# Mutations in an antibody Fv against ParE

The target was plasmid stabilization protein ParE, from Alphaproteobacteria.

Target sequence: MNVGGFRLSAPAEAELDRILDWSEEQFHAVGRMRYAALLVQAMQDLADDPQREGVGWVRPVKHPVGVYHAWHSRDHVPDPAERVHDPRHAVVFRIAEDGVADILGFVHDHMLRGRALRRIVRGNPFAPH

Starting Fv, numbered sequentially along each chain: VH: QVQLQESGPGLVKPSETLSLTCTVSGFPVNSRHLHWVRQAPGKGLEWLGVISRSGNTKYNTPFTSRLTISVDTSKNQFSLKLSSVTAADTAVYYCARMYQGFFDHWGQGTLVTVSS VL: EIVLTQSPDFQSVTPKEKVTITCRASQSPDELLHWYQQKPDQSPKLLIKHKTDLNSGIPSRFSGSGSGTDFTLTINSLEAEDAATYYCQQSKYTPGTFGQGTKLEIK

Folding the sequences together gives this model.
Amino acid sequence: MNVGGFRLSAPAEAELDRILDWSEEQFHAVGRMRYAALLVQAMQDLADDPQREGVGWVRPVKHPVGVYHAWHSRDHVPDPAERVHDPRHAVVFRIAEDGVADILGFVHDHMLRGRALRRIVRGNPFAPH
Amino acid sequence: QVQLQESGPGLVKPSETLSLTCTVSGFPVNSRHLHWVRQAPGKGLEWLGVISRSGNTKYNTPFTSRLTISVDTSKNQFSLKLSSVTAADTAVYYCARMYQGFFDHWGQGTLVTVSS
Amino acid sequence: EIVLTQSPDFQSVTPKEKVTITCRASQSPDELLHWYQQKPDQSPKLLIKHKTDLNSGIPSRFSGSGSGTDFTLTINSLEAEDAATYYCQQSKYTPGTFGQGTKLEIK
């Protein structure tokens, strides 16, 4: 559901599931739930303000895409006890013609390189062309 | 086709509230980030604030105590209220739609003069 | 937070000349640097988006270039109708900011 004006691509949904499965293995059900809340908050924050602090724009293919590390949304969770302290993922997105934030994928921060970004964008259902 | 059009009084007295409405067509008012920008005579463009698709607002720092931006989805309009105006608020006021960081459509602008 | 400084503030130009306007940012705006044209008593008109991408309907004599903190709008063969004020705008940081403008007049 994207009441806040974002949509996940099928590759992004699959990657989100993998990230959350890993979080559950490491930090149990509570950790999974908190990481899911953070990533949803990050996507909502992007939908509300694609120009917010922490968004970088790069051109791994013909058209620019936004990259936003979830760390920049960690304090947007109101209850400090529910916050993820050391998130490791960035959201890769673009703004569609209808103004919705199209989530292309997620990337671990030490994998945030041109090659990984091109892999996420190339062939993505939400990429232009 | 996308259009934005500002409307409101062209003359406002000092200390009163400047109130403008932007009527949009060709897209739902709650589907994009919508901005107010002004230009004092002979001066450059000055960003005032934005209302997001979800109704969240952000204002340029000098205006945070005086500026209110709101939306009326039933009329497909968004509005600006600037309280306690002075002669320094005399300007052409534009509404504009942002897409991917740039303003792809602007209203024609409306001059508001603040004068006794 | 980001200051955009244009140069020159004003330039008197002859038709068919090549014109270059610069915009210097206090911090890199990544790909989010855009150019507008504004004629007297008109709203701004988008020329170039994302540093280099010509907006639909804009004549090919306009081009944008640059990287890091230094950006350039070029008009390759000036037409009389190009007499206007030109603004750069960045949208990486909120609040979005405009350069102070560069006014071109015809000799």
């Amino acid at each position: 559901m994207n009441v806040g004006g974002f949509r996940l691509s099928a590759p992004a949904e699959a990657e989100l599931d993998r990230i959350l499965d890993w979080s559950e293995e490491q930090f149990h059900a509570v950790g999974r739930m908190r990481y899911a809340a953070l990533l949803v908050q990050a996507m909502q924050d992007l939908a509300d303000d694609p120009q917010r602090e922490g968004v970088g724009w790069v051109r791994p293919v013909k058209h620019p895409v936004g990259v936003y590390h979830a760390w920049h949304s960690r304090d947007h969770v109101p209850d400090p006890a529910e916050r993820v302290h050391d998130p490791r993922h960035a959201v890769v997105f673009r703004i569609a013609e209808d103004g919705v934030a199209d989530i292309l994928g997620f990337v671990h921060d030490h994998m945030l390189r041109g090659r990984a970004l091109r892999r996420i964008v190339r062939g993505n259902p939400f990429a232009p062309h | 086709q996308v259009q934005l059009q500002e409307s409101g009084p062209g003359l406002v007295k000092p200390s009163e509230t400047l109130s403008l409405t932007c009527t949009v067509s060709g897209f739902p008012v709650n589907s994009r980030h919508l901005h107010w920008v002004r230009q004092a005579p002979g001066k450059g463009l000055e960003w005032l604030g934005v209302i997001s698709r979800s109704g969240n607002t952000k204002y340029n720092t000098p205006f945070t105590s005086r500026l209110t931006i709101s939306v009326d989805t039933s009329k497909n309009q968004f509005s600006l209220k600037l309280s306690s105006v002075t002669a320094a608020d005399t300007a052409v006021y534009y509404c504009a739609r942002m897409y991917q960081g740039f303003f792809d459509h602007w209203g024609q602008g409306t001059l508001v003069t603040v004068s006794s | 937070e980001i200051v955009l400084t244009q140069s020159p503030d004003f330039q008197s130009v002859t038709p068919k000349e090549k014109v270059t306007i610069t915009c210097r940012a206090s911090q890199s705006p990544d790909e989010l640097l855009h150019w507008y044209q504004q004629k007297p008593d008109q709203s701004p008109k988008l020329l170039i988006k994302h540093k280099t991408d010509l907006n639909s309907g804009i004549p090919s004599r306009f081009s944008g270039s640059g990287s890091g903190t230094d950006f350039t709008l070029t008009i390759n063969s000036l037409e009389a109708e190009d007499a206007a004020t030109y603004y750069c705008q960045q949208s990486k940081y909120t609040p979005g900011t405009f350069g102070q403008g560069t006014k071109l007049e015809i000799k």

All structures and binding effects described here were computed, and none was measured.

## 1. VH p.Arg53Thr

Let's talk about VH p.Arg53Thr. It hurt predicted binding, so the starting design stayed the best so far. In CDR-H2, the arginine had hydrogen-bonded to the backbone of ParE Gly99 and rested against target Gly99 and Val100. With threonine, the complex could not be modelled reliably. A short, branched side chain probably lacked the reach to make those contacts.

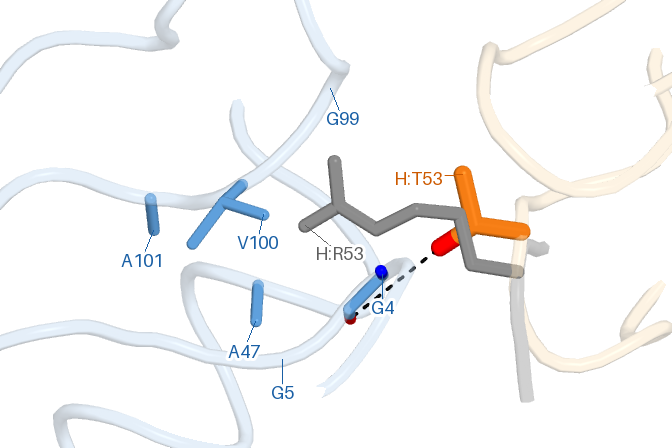
VH p.Arg53Thr near ParE Gly99 and Val100, with the old side chain in gray, the new one in orange and target residues in blue. Dashes in these pictures mark polar contacts in a single prediction; the text counts only contacts that most of the models share.

## 2. VL p.Glu31Phe

Bottom line on VL p.Glu31Phe: predicted binding was far poorer, and the mutation was dropped. This CDR-L1 glutamate had formed a salt bridge with ParE Arg59 while lying against target Trp57, Val58 and Pro64. The phenylalanine variant gave no trustworthy binding geometry. Those nonpolar neighbours might seem to invite a ring, but the lost charge pair, perhaps compounded by extra bulk, apparently mattered more.

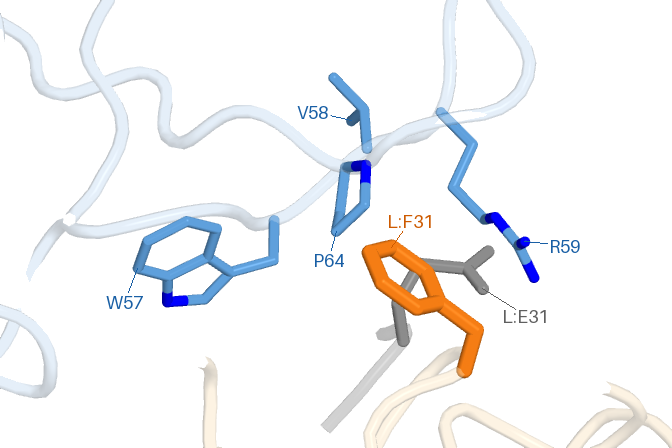
VL p.Glu31Phe beside ParE Trp57, Val58, Arg59 and Pro64.

## 3. VL p.Glu31Met

Bearing VL p.Glu31Met, the Fv was predicted to bind much less strongly than the best design so far, so glutamate stayed. Its placement on the target was again uncertain. Methionine is flexible and closer to glutamate in shape, which made bulk alone a poor explanation. Neither replacement could form a salt bridge with ParE Arg59, pointing to the carboxylate as the likely requirement.

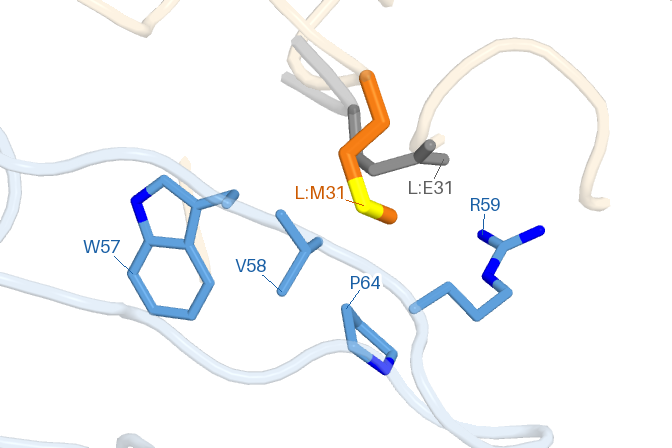
VL p.Glu31Met with ParE Trp57, Val58, Arg59 and Pro64.

## 4. VH p.Arg32Tyr

Once VH p.Arg32Tyr was introduced, expected binding fell below that of the best design so far, and the variant was set aside. The CDR-H1 arginine had hydrogen-bonded to the backbone of ParE Glu97 and lain along target Asp98 and Gly99. No dependable arrangement emerged for tyrosine. This acidic loop plausibly preferred a long, positively charged hydrogen-bond donor to a neutral side chain.

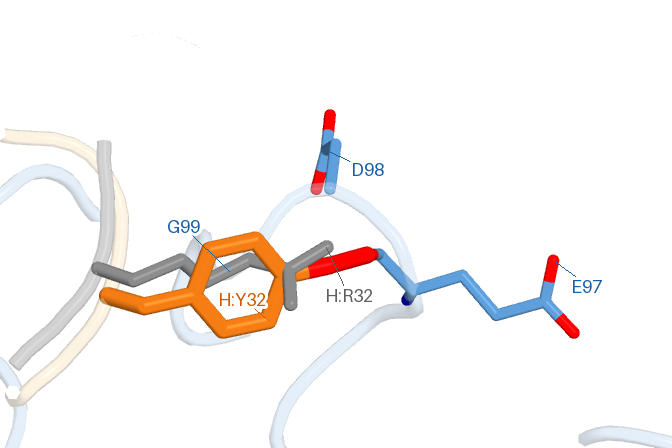
VH p.Arg32Tyr at ParE Glu97, Asp98 and Gly99.

## 5. VL p.Lys92Phe

Placed in the best design so far, VL p.Lys92Phe seemed strongly unfavorable to modelled binding and was not kept. The CDR-L3 lysine had only grazed ParE Gln51, Arg52 and Val55, yet with phenylalanine the Fv could not be positioned with confidence. Such light contacts did not explain so large a loss. The ring may have fitted poorly, or the charge may have mattered indirectly.

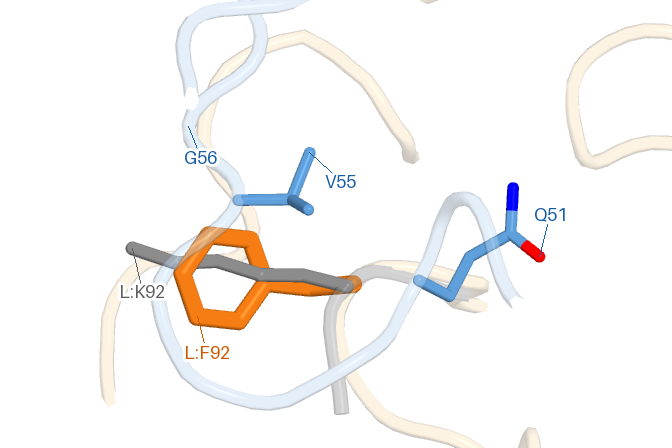
VL p.Lys92Phe near ParE Gln51, Val55 and Gly56.

## 6. VL p.Tyr93Leu

Let's turn to VL p.Tyr93Leu. It helped predicted binding, and this variant became the best design so far. Both the old and the new CDR-L3 side chain made only glancing contact with ParE Gln51, so the contacts offered no explanation. Possibly the smaller leucine let the loop settle more comfortably.

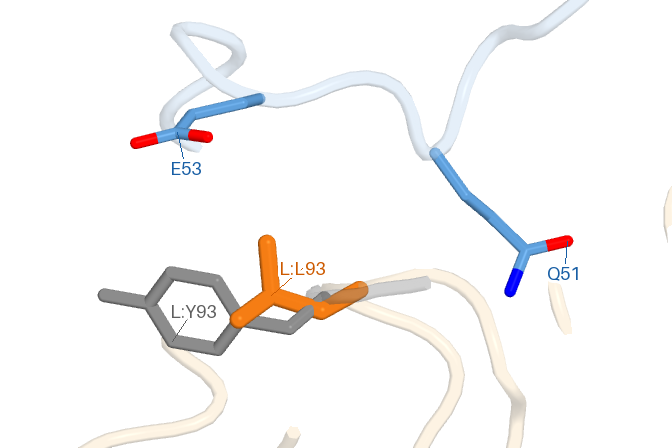
VL p.Tyr93Leu near ParE Gln51 and Glu53.

## 7. VL p.Asp30Leu

The bottom line on VL p.Asp30Leu was much poorer computed binding, which left the best design so far unchanged. In CDR-L1, aspartate had nestled against ParE Trp57 and hydrogen-bonded to its backbone. The leucine variant had no reliably defined binding mode. Leucine can cover an aromatic surface, but its side chain cannot accept a hydrogen bond, so the polar link to this target strand was probably what counted.

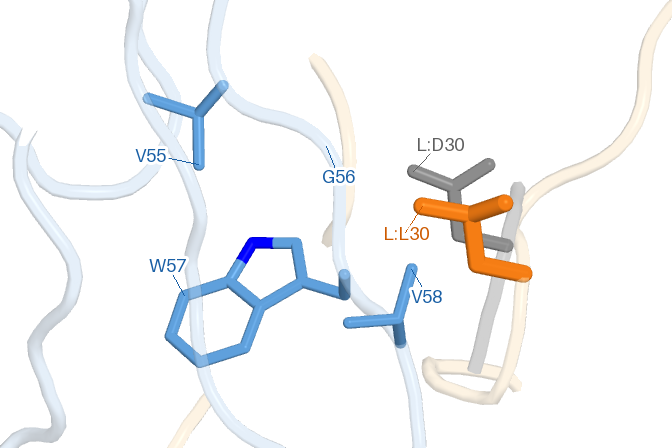
VL p.Asp30Leu, laid onto the earlier design's pose, beside ParE Val55, Gly56, Trp57 and Val58.

## 8. VL p.Leu32Gln

Carrying VL p.Leu32Gln, the Fv was predicted to bind more strongly, and the mutation joined VL p.Tyr93Leu in the best design so far. Glutamine sat against ParE Trp57 just as the CDR-L1 leucine had, while VH Ser52 lost its packing against target Asp48. Neither observation accounted for the gain. An amide may simply have suited this partly polar environment better while still covering the indole ring.

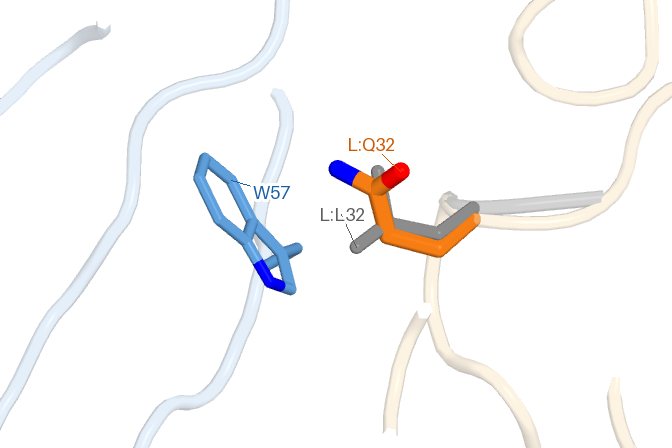
VL p.Leu32Gln next to ParE Trp57.

## 9. VH p.Arg53Leu

Once VH p.Arg53Leu was in place, binding was expected to decrease relative to the best design so far, and arginine was retained. Leucine merely brushed ParE Gly99, giving up arginine's backbone hydrogen bond there and its contact with target Val100. Elsewhere, VL Glu31 gained packing against target Arg59, but VL Ser91 lost a backbone hydrogen bond to target Gln51. Together with the threonine result, this suggested a need for both length and a hydrogen-bonding tip.

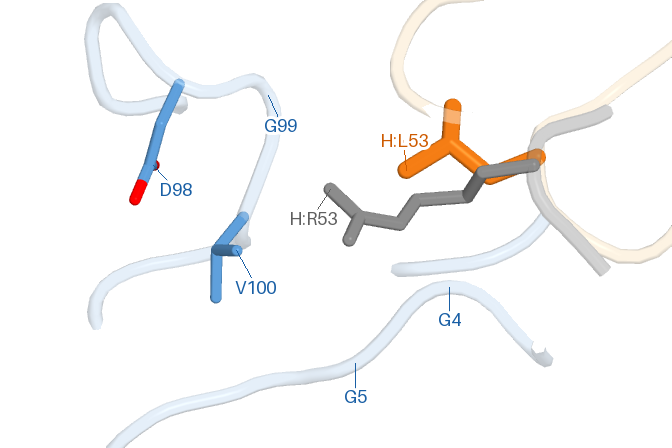
VH p.Arg53Leu near ParE Asp98, Gly99 and Val100.

## 10. VH p.Tyr99Gly

Placed in the best design so far, VH p.Tyr99Gly appeared favorable to predicted binding and was carried forward. The CDR-H3 tyrosine had leaned on ParE Ala96 and Glu97 and hydrogen-bonded to the latter, whereas glycine only skimmed target Ile95.

The effects spread across the interface. VL Glu31 gained packing against target Arg59, VH Henceforth-unchanged His33 lost its packing against target Pro50, and the backbone hydrogen bond to target Gln51 passed from VL Ser91 to VL Leu93. These exchanges did not obviously add up to a gain. Removing the ring may have relieved crowding, or glycine may have allowed a more comfortable loop conformation.

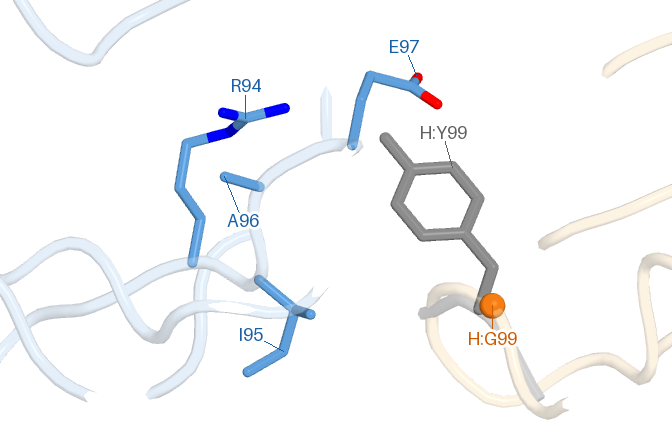
VH p.Tyr99Gly beside ParE Arg94, Ile95, Ala96 and Glu97.

## 11. VL p.Thr52Ile

Let's look at VL p.Thr52Ile. It left predicted binding about the same and was not adopted. The CDR-L2 threonine had scarcely reached ParE Arg59, and isoleucine made fuller contact with it. That arginine already had salt-bridge partners in VL Glu31 and VL Asp53, so a little more nonpolar surface probably added little.

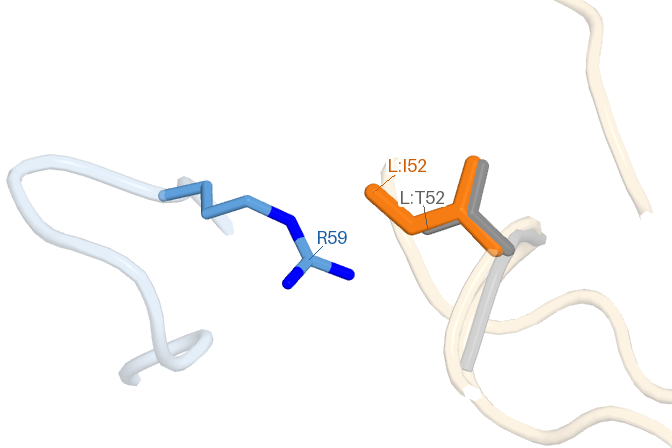
VL p.Thr52Ile next to ParE Arg59.

## 12. VL p.Gly96Leu

Bottom line on VL p.Gly96Leu: modelled binding improved, giving a new best design so far. Like glycine, leucine at this CDR-L3 position had only marginal contact with ParE Gln51. However, VH His33 regained its packing against target Pro50, and VH Gln100 came to rest on target Trp57. The backbone hydrogen bond to target Gln51 returned from VL Leu93 to VL Ser91. The benefit therefore looked indirect, with leucine perhaps filling space and supporting the neighbouring loops.

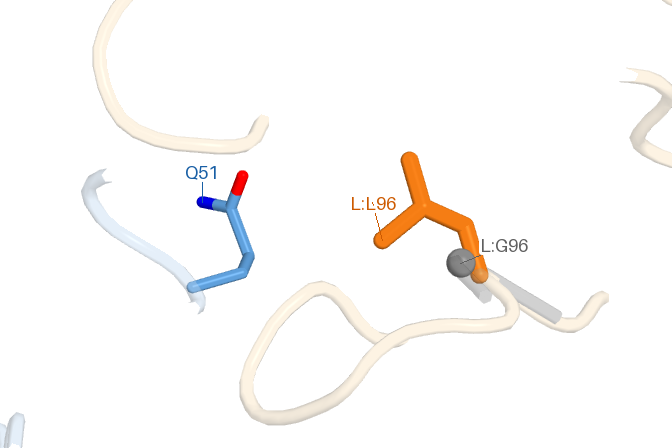
VL p.Gly96Leu near ParE Gln51.

## 13. VL p.Thr52Tyr

Bearing VL p.Thr52Tyr, the Fv was predicted to bind about as strongly as the best design so far, and threonine stayed. Tyrosine lay against ParE Arg59, which threonine had only grazed. Aromatic rings can pair well with arginine, but as with isoleucine, closer contact brought no clear advantage. The position appeared tolerant of larger side chains without gaining from them.

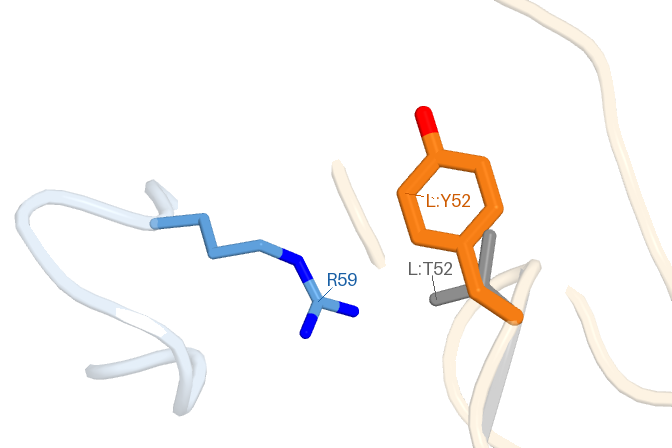
VL p.Thr52Tyr next to ParE Arg59.

## 14. VH p.Arg32Ser

Once VH p.Arg32Ser was made, expected binding decreased relative to the best design so far, and the mutation was discarded. In that design, arginine hydrogen-bonded to the backbones of ParE Glu97 and Asp98 and lay against target Asp98 and Gly99. Serine held no persistent contact with the target. The packing of VH His33 against target Pro50 and of VH Gln100 against target Trp57 also disappeared. With both serine and tyrosine falling short, arginine's combination of reach, charge and hydrogen-bond donors seemed important.

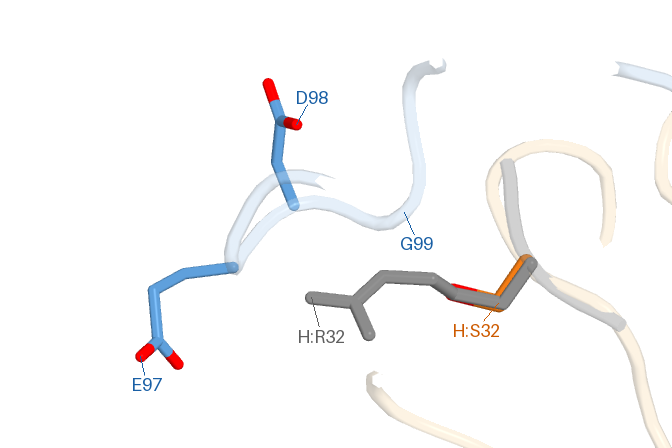
VH p.Arg32Ser at ParE Glu97, Asp98 and Gly99.

## 15. VH p.Met98Trp

Placed in the best design so far, VH p.Met98Trp seemed unfavorable to computed binding and was left out. The CDR-H3 methionine had only brushed ParE Gln51. Tryptophan made fuller contact with that residue, as did VL Leu96, but VH Gln100 lost its packing against target Trp57. The bulky indole may have displaced the loop, trading a useful contact for less valuable ones.

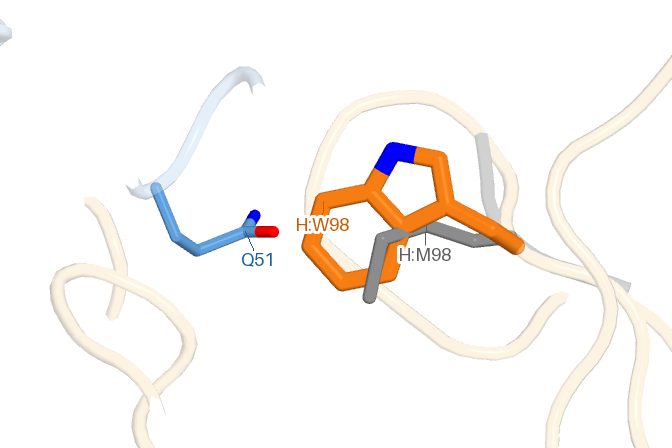
VH p.Met98Trp near ParE Gln51.

## The final design and what ParE wants from a binder

The best design overall, variant 12, combined VH p.Tyr99Gly with VL p.Leu32Gln/p.Tyr93Leu/p.Gly96Leu. Its predicted binding was far better than that of the start, and its interface was modelled with confidence.

Final sequence: VH: QVQLQESGPGLVKPSETLSLTCTVSGFPVNSRHLHWVRQAPGKGLEWLGVISRSGNTKYNTPFTSRLTISVDTSKNQFSLKLSSVTAADTAVYYCARMGQGFFDHWGQGTLVTVSS VL: EIVLTQSPDFQSVTPKEKVTITCRASQSPDEQLHWYQQKPDQSPKLLIKHKTDLNSGIPSRFSGSGSGTDFTLTINSLEAEDAATYYCQQSKLTPLTFGQGTKLEIK

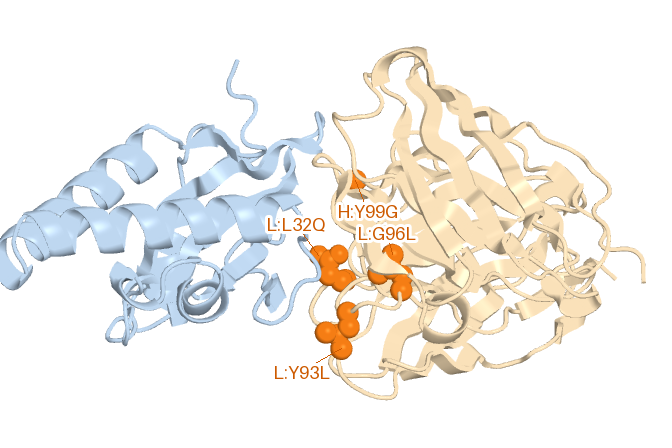
The final complex, with ParE in pale blue, the Fv in pale orange and the side chains that differ from the start as orange spheres.

On the VH side, the predictions favored long, basic hydrogen-bond donors, VH Arg32 and VH Arg53, against ParE Glu97 to Val100. In the final model, VH Ser52, Ser54 and Asn56 hydrogen-bonded to target Asp48, and VH Lys58 paired with target Asp49. VH His33 engaged target Ala47, Asp48 and Pro50, while VH Gln100 bridged target Trp57 and Ile95. Of these Fv positions, only the arginines were tested by mutation.

On the VL side, the predictions favored carboxylates: VL Asp30 for the backbone of target Trp57, and VL Glu31 for target Arg59, which the untested VL His50 and Asp53 also engaged. Glutamine was preferred to leucine at VL 32. In the CDR3 loops, fit seemed to matter more than direct contact, with glycine favored at VH 99 and leucine at VL 93 and VL 96.

The predictions argued against hydrophobic replacements for the CDR-L1 carboxylates, neutral replacements for the VH arginines, and aromatic bulk at VL 92 or VH 98. Extra packing from VL 52 was tolerated but brought no predicted gain.